Student: The target is a peptidase A2 domain-containing protein from Xenorhabdus: MTITDHLKELPDGYRWQSIPFTLTRNGIEISVLSGNKKINRMVIDTGASHTILFTRSTEGCAELSQRCPKKTIVAPDGVKLSAFIYQSPNEQIDFDGLLGDDFLSNRVLIISKDRLLISLPNNS

The starting design is a 90-residue minibinder: SRNYFIIIIIENDDDEEVRITKTPDSIIAETDDGNTLVIYRKDKKLYVLADNEFLESLLEEVEDGEMTVEDIISRFGFRILLSLILKLLQ

Predicted complex (target, then binder):
């Protein structure tokens, strides 16, 4: 199935990119880059105001604030995000972090069983 | 400006579609057949409208406590998205 087979047309005014993804019990998981390292289980989370990477080390903050350590990551469309490094709240979390509103704002996402399309940022 | 939107469109193989629109003050989930769930803030109050049992059940999955309106809008958006993904794409 392709997006053009499912939708009659993509919404006007956007440029689109197909993103590799996995559907899990956590939702939509995609990969990002931190330097030359790939981080594979980032959950798209409309409930998160900021992008977050989980860590088990004490280098992460226990409470989110502007003082949290930060790391630059690169989303699949090339957008750079400043992710907060946050201590994992419990050992049951089996994903690497959250992609929040800093990634999602002013975007359209189209998701089906085998396709994730995301609109590219437009500064016009 | 602090105005923004997030739009997520979920489509399955049977041409069923749900559109979720989130802004700072609102969440709207709309199905192909016109059923809606609307959560919005007005005058420091939260208003909730739902058209059918499926959309109302998404609201009941969220533990209601002493959440701010902003927290409710953020977490309902995610719970609605996750529930729709699980229903439509699995």
């Amino acid at each position: 199935m392709t997006i053009t087979d499912h939708l009659k047309e993509l919404p006007d005014g956007y440029r689109w990119q197909s993103i590799p993804f996995t559907l899990t019990r956590n939702g939509i998981e995609i990969s990002v880059l931190s330097g030359n390292k790939k981080i594979n289980r980032m959950v798209i989370d409309t409930g998160a105001s900021h992008t977050i990477l989980f860590t088990r080390s004490t280098e992460g903050c226990a409470e989110l604030s502007q003082r949290c350590p930060k790391k630059t990551i690169v989303a699949p469309d090339g957008v750079k995000l400043s992710a907060f490094i946050y201590q994992s709240p419990n050992e049951q979390i089996d994903f690497d972090g959250l992609l929040g509103d800093d990634f999602l704002s002013n975007r359209v996402l189209i998701i089906s069983k085998d396709r994730l399309l995301i609109s590219l940022p437009n500064n016009s | 400006s602090r105005n923004y939107f997030i739009i997520i469109i979920i489509e399955n193989d049977d041409d069923e579609e749900v559109r979720i629109t989130k802004t700072p003050d609102s969440i709207i989930a709309e199905t192909d057949d016109g059923n809606t769930l609307v959560i919005y803030r007005k005058d420091k109050k939260l208003y909730v409208l739902a058209d059918n049992e499926f959309l109302e059940s998404l609201l009941e999955e969220v533990e209601d406590g002493e959440m701010t309106v902003e927290d409710i809008i953020s977490r309902f958006g995610f719970r609605i998205l996750l529930s729709l993904i699980l229903k439509l794409l699995q």

Where do they meet?

Tutor: The binder's first strand pairs with a target strand, its I7, I9 and E11 making backbone hydrogen bonds to target R107, L109 and I111. Its second helix lies against target L23, I28, D45 and G47, and binder K22 forms a salt bridge with target D101. All structures and outcomes here are computed predictions, untested by experiment.

Student: With that as the template, what about E to L at position 11 and F to Y at position 78?

Tutor: Besides pairing with target I111, E11 touches target L7, while F78 rests against target D45. This candidate ranks far worse. It has no reliable pose, and the effects of the replacements cannot be separated.

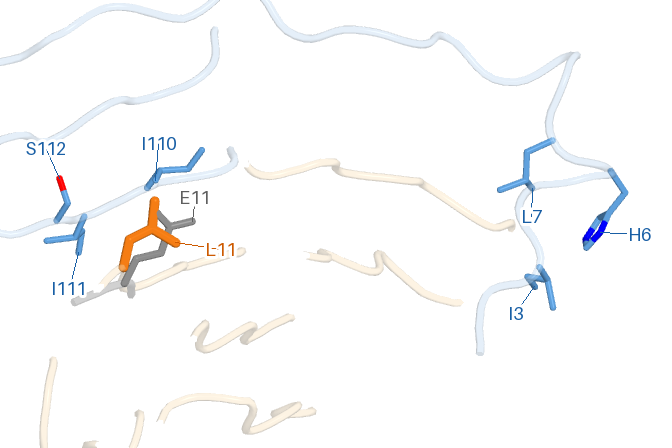
E to L at position 11, old side chain gray and new orange, with target residues including L7, I110 and I111 in blue. Here and below, any dashes link polar atoms that lie close in one sampled model; the text goes by what most predictions agree on, which may be fewer bonds.

Student: And I to F at position 73?

Tutor: I73, in the second helix, makes no lasting target contact. The replacement is strongly disfavored by the calculation. The binder's placement becomes uncertain, which the contacts do not explain.

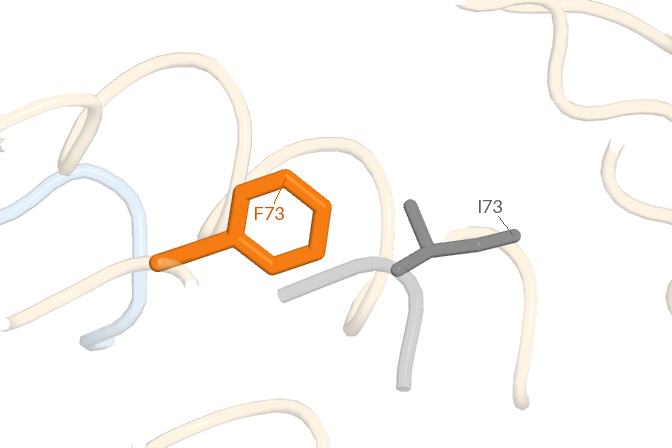
I to F at position 73, overlaid on the template's pose, with no target residue close enough to draw.

Student: What about I to L at position 85?

Tutor: I85 leans from that helix onto target I28. The modelled interface deteriorates. Leucine only grazes target I28 and I111, and the pose shifts, adding contacts that include a salt bridge from binder E11 to target R115. Isoleucine's shape may fit this patch better.

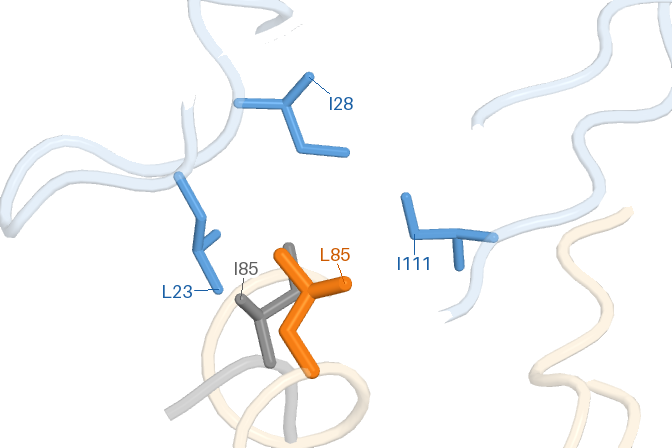
I to L at position 85, with target L23, I28 and I111.

Student: Suppose E to Q at position 11 comes with I to F at position 85?

Tutor: E11 meets target L7 and I111, and I85 meets target I28. The pair is predicted to be neutral, so the template stays. In a shifted pose, Q11 keeps the backbone pairing and touches target I110, while F85 finds no steady partner. Glutamine, polar and similar in size, plausibly stands in for glutamate.

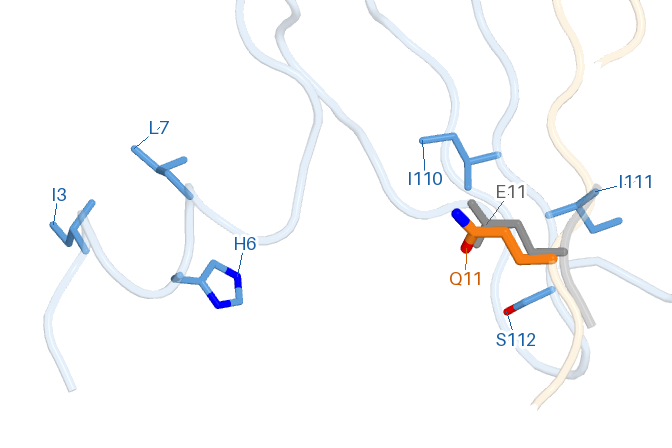
E to Q at position 11, near target L7, I110 and I111.

Student: How about L to Y at position 86 with L to N at position 89?

Tutor: Near the helix's end, L86 brushes target T24, and L89 nestles against target L23, I111 and S112. The candidate is far inferior by the score, with no dependable pose. A polar amide probably suits that largely hydrophobic patch poorly, though the tyrosine may contribute.

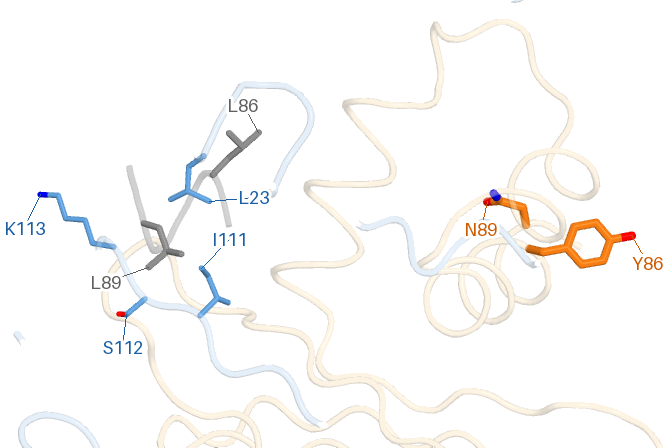
L to N at position 89 and L to Y at position 86, overlaid on the template's pose, with target L23, I111 and S112.

Student: And I to A at position 85 with L to A at position 89?

Tutor: I85 covers target I28, and L89 covers target L23, I111 and S112. This ranks worse and cannot be placed with confidence. Alanines are presumably too short to fill the space.

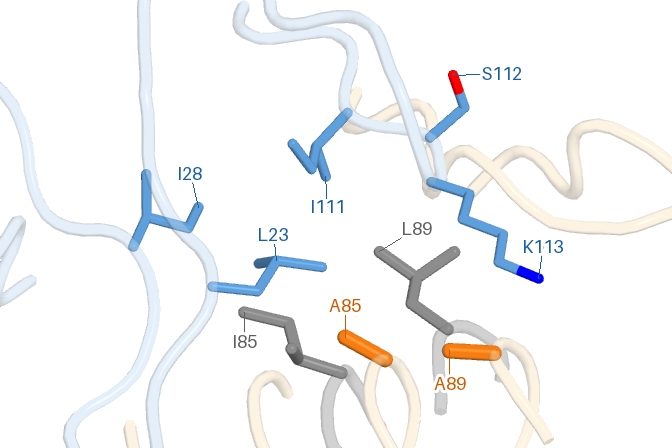
L to A at position 89 and I to A at position 85, overlaid on the template's pose, with target L23, I28 and I111.

Student: What comes of F to W at position 5 and F to Y at position 78?

Tutor: F5, in the opening loop, lies against target N106 and hydrogen bonds to it through the backbone; F78 contacts target D45. The calculation disfavors the pair. The pose is uncertain, leaving it unclear whether either larger aromatic crowds the site.

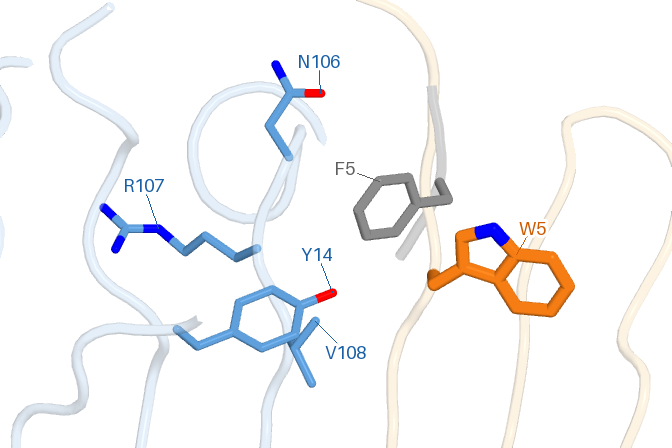
F to W at position 5, with target Y14, N106, R107 and V108.

Student: What does E to F at position 11 do alone?

Tutor: E11 touches target L7 and pairs with target I111. The replacement is predicted to be strongly deleterious, and no clear pose emerges. Since the glutamine candidate holds level, this position may prefer a flexible polar side chain to a hydrophobic ring.

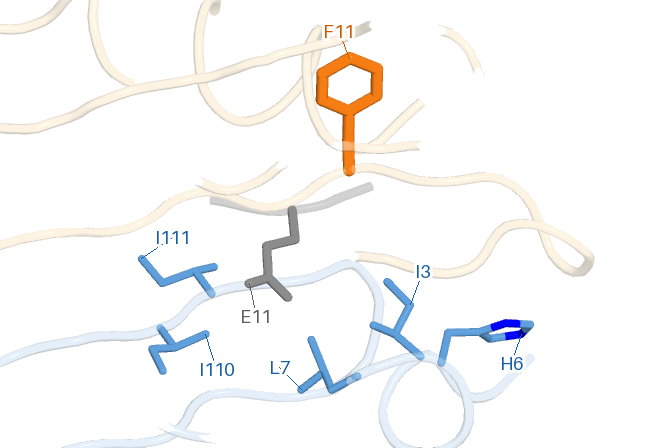
E to F at position 11, near target H6, L7 and I111.

Student: Take F to L at position 78 with L to K at position 86.

Tutor: F78 sits against target D45, and L86 just reaches target T24. The candidate ranks much worse, without a trustworthy pose. Either losing the ring or adding a charge could disturb how the helix packs.

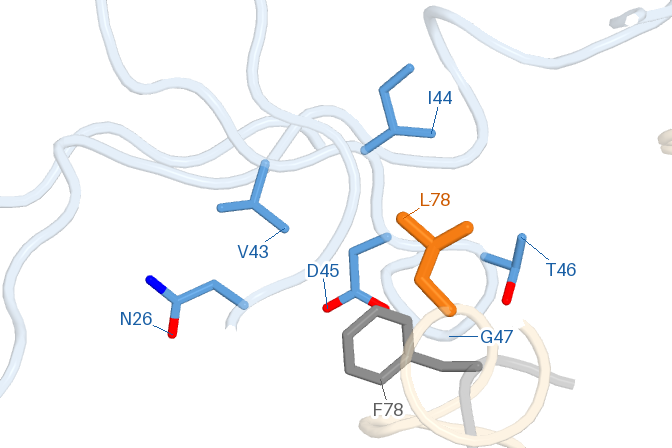
F to L at position 78, near target N26, D45 and T46.

Student: How do I to L at position 7 and I to N at position 9 fare?

Tutor: Both belong to the paired strand, I7 touching target V108 and I9 target I110. The modelled interface deteriorates sharply, and the placement is unresolved. Asparagine forms strands less readily and offers less hydrophobic surface, a possible cause that this pair does not isolate.

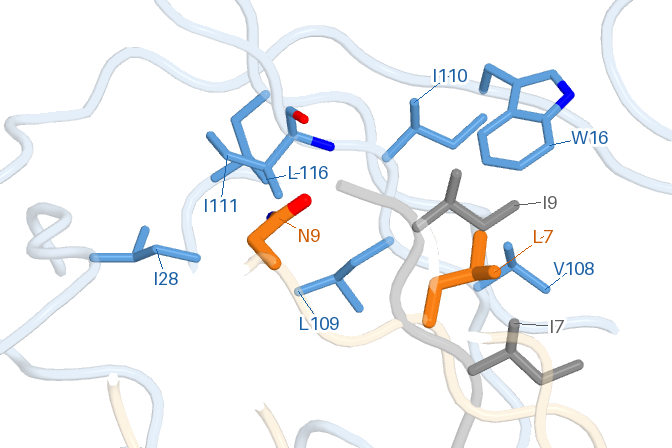
I to N at position 9 and I to L at position 7, overlaid on the template's pose, with target V108, L109 and I110.

Student: And E to I at position 11 with N to D at position 12?

Tutor: E11 contacts target L7 and I111; its neighbor N12 has no regular partner. The calculation heavily disfavors this candidate and settles on no convincing pose. That fits a dislike of hydrophobic residues at position 11, although the aspartate may matter too.

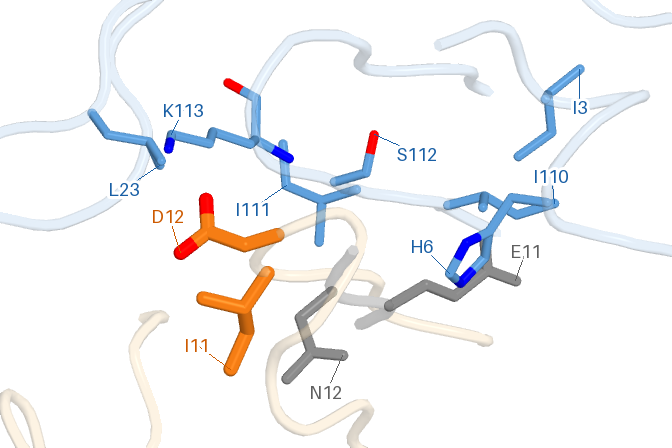
E to I at position 11 and N to D at position 12, overlaid on the template's pose, with target I110, I111 and K113.

Student: What about D to G at position 15?

Tutor: D15, in the second strand, has no persistent target contact. The candidate ranks better and becomes the template. Glycine makes no steady contact either, so the interface offers no explanation; it may ease the nearby turn between the binder's strands.

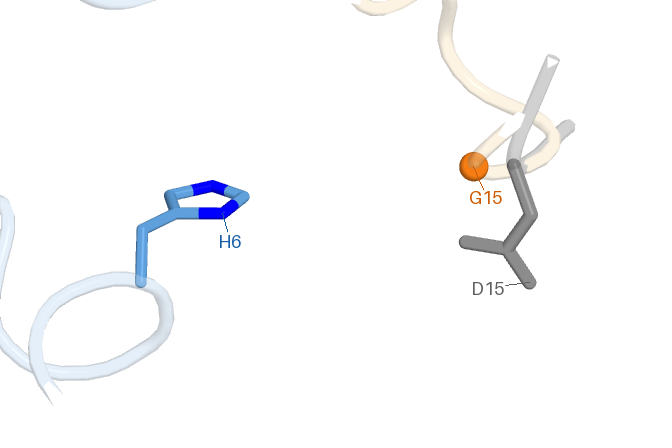
D to G at position 15, with target H6.

Student: What about I to F at position 7 with K to N at position 22?

Tutor: I7 lies on target V108. K22, in the second strand, touches target T46 and forms the salt bridge with target D101. Together the replacements are predicted to be highly deleterious, with the pose in doubt. Short, uncharged asparagine cannot form that bridge, which may be part of the cost.

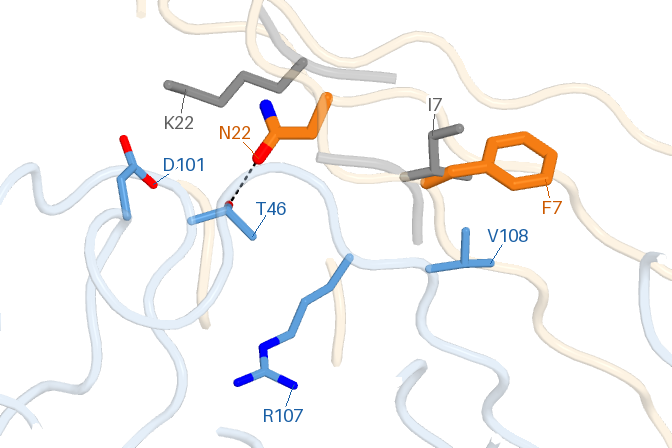
I to F at position 7 and K to N at position 22, with target T46, D101, R107 and V108.

Student: And F to N at position 5 with L to E at position 82?

Tutor: F5 rests on target N106, and the helical L82 on target N26. The result is much inferior by the score. N5 keeps the backbone bonds but loses the packing, while E82 touches and hydrogen bonds to target T46. Binder F78 loses its backbone bond to target T46, and L89 loses target S112, suggesting a less well seated helix.

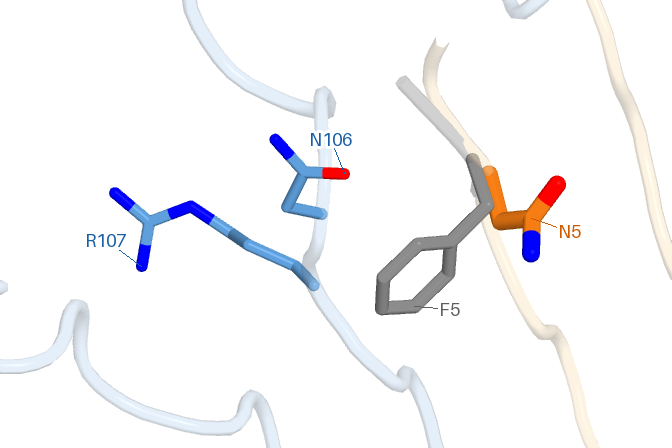
F to N at position 5, with target N106 and R107.

Student: How about I to L at position 9 and L to D at position 81?

Tutor: I9 pairs with the target strand and contacts its I110; L81 skims target I44 and T46. This ranks far worse and yields no secure pose. Burying aspartate could be costly, and leucine may suit the strand less well.

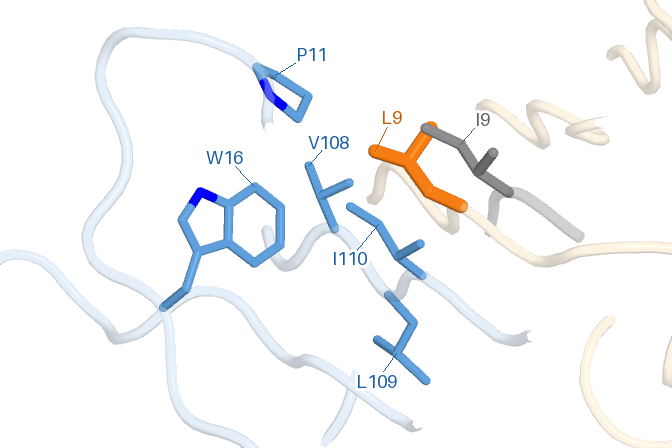
I to L at position 9, overlaid on the template's pose, with target W16, V108 and I110.

Student: What happens with I to Q at position 7 and I to F at position 73?

Tutor: I7 pairs with target R107 and L109 and touches target V108; I73 has no stable contact. The modelled interface improves greatly, and both replacements join G15 in the template. Q7 keeps the same partners, and F73 still has none. Binder D13 gains a salt bridge to target K113, while F78 loses its backbone bond to target T46. Because F73 alone is strongly disfavored in the starting design, Q7 or the combination with G15 may be responsible, but the contacts do not settle it.

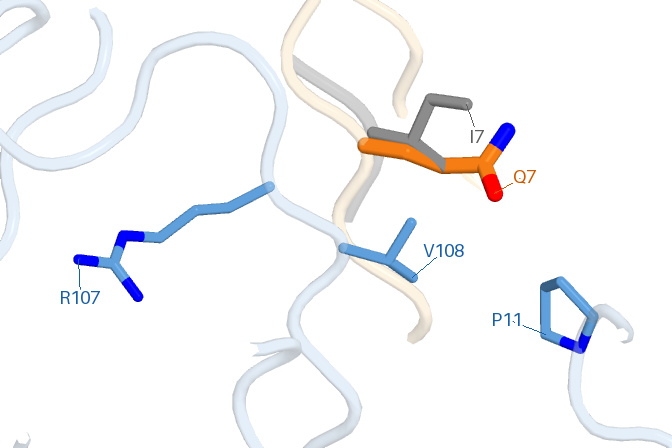
I to Q at position 7, with target P11, R107 and V108.

Student: And F to Y at position 78 with I to V at position 85?

Tutor: F78 contacts target D45, and I85 now reaches target G27, I28 and I111. The candidate ranks about the same, leaving the template unchanged. Y78 adds a hydrogen bond to the backbone of target N26. V85 retains only target I28, which binder L81 now touches too. Gains and losses may cancel.

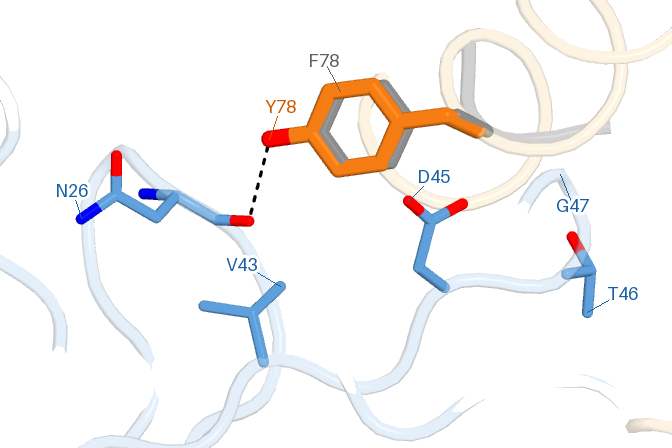
F to Y at position 78, near target N26, D45 and T46.

Student: What about Y to F at position 4 with F to R at position 5?

Tutor: Y4 hydrogen bonds to target D101 and lies against it and target S105. F5 now holds target N106 only through backbone bonds. This candidate is superior by the score and becomes the template. F4 keeps the packing without the hydrogen bond, R5 keeps the backbone bonds, and binder I6 gains contact with target S105. The hydroxyl seems dispensable, and arginine may suit an exposed loop, but neither replacement earns separate credit.

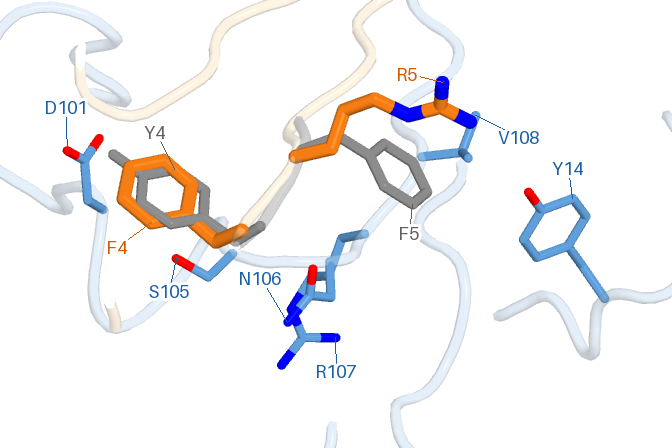
F to R at position 5 and Y to F at position 4, with target D101, S105 and N106.

Student: And G to I at position 77 with L to I at position 81?

Tutor: G77 hydrogen bonds through its backbone to target T46, and L81 sits against target I44. The pair is strongly disfavored by the calculation. Both isoleucines press on target T46 in place of those contacts, and binder I8 loses target L109. Bulky, beta-branched side chains may keep the helix from fitting closely against this loop.

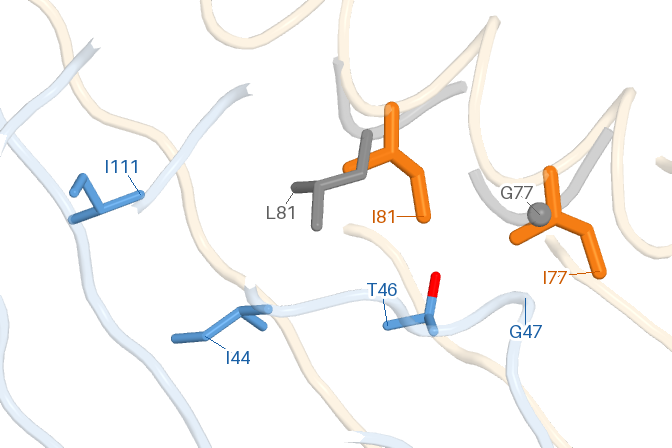
G to I at position 77 and L to I at position 81, with target I44, T46 and G47.

Student: Which design ranks best overall?

Tutor: The one carrying F4, R5, Q7, G15 and F73. It ranks far better than the start and has a confidently predicted interface: SRNFRIQIIIENDDGEEVRITKTPDSIIAETDDGNTLVIYRKDKKLYVLADNEFLESLLEEVEDGEMTVEDIFSRFGFRILLSLILKLLQ

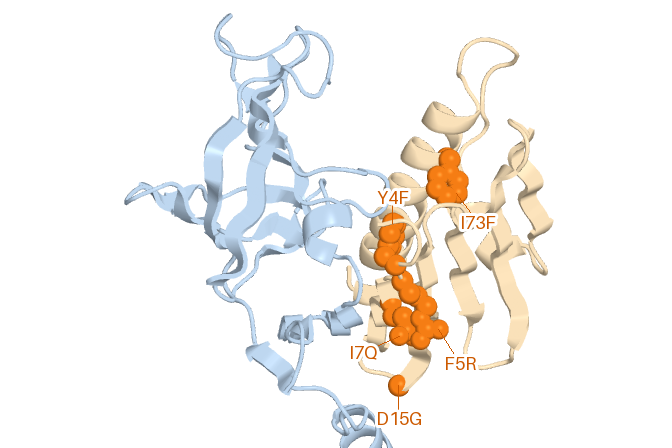
The final complex, target pale blue and binder pale orange, with side chains that differ from the start as orange spheres.

Student: So what does this target want from a binder?

Tutor: The predictions favor a strand paired with target R107 to I111, with binder I6, I8 and I9 supplying hydrophobic packing. Positions 5 and 7 keep their backbone bonds as arginine and glutamine, and position 4 offers an aromatic ring to target D101 and S105. Complementary charges flank the strand: binder E11, D13 and K22 meet target R115, K113 and D101, respectively.

Along the helix, they favor small S74 and G77 beside target G47 and T46, an aromatic at 78 against target D45, leucines at 81, 82 and 89, and isoleucine, or perhaps valine, at 85 against target I28.

They argue against hydrophobic residues at 11, losing the lysine at 22, bulk at 77, acids at 81 or 82, and small or polar residues at 89. Most of those warnings rest on paired replacements, so the blame on any one position remains an inference.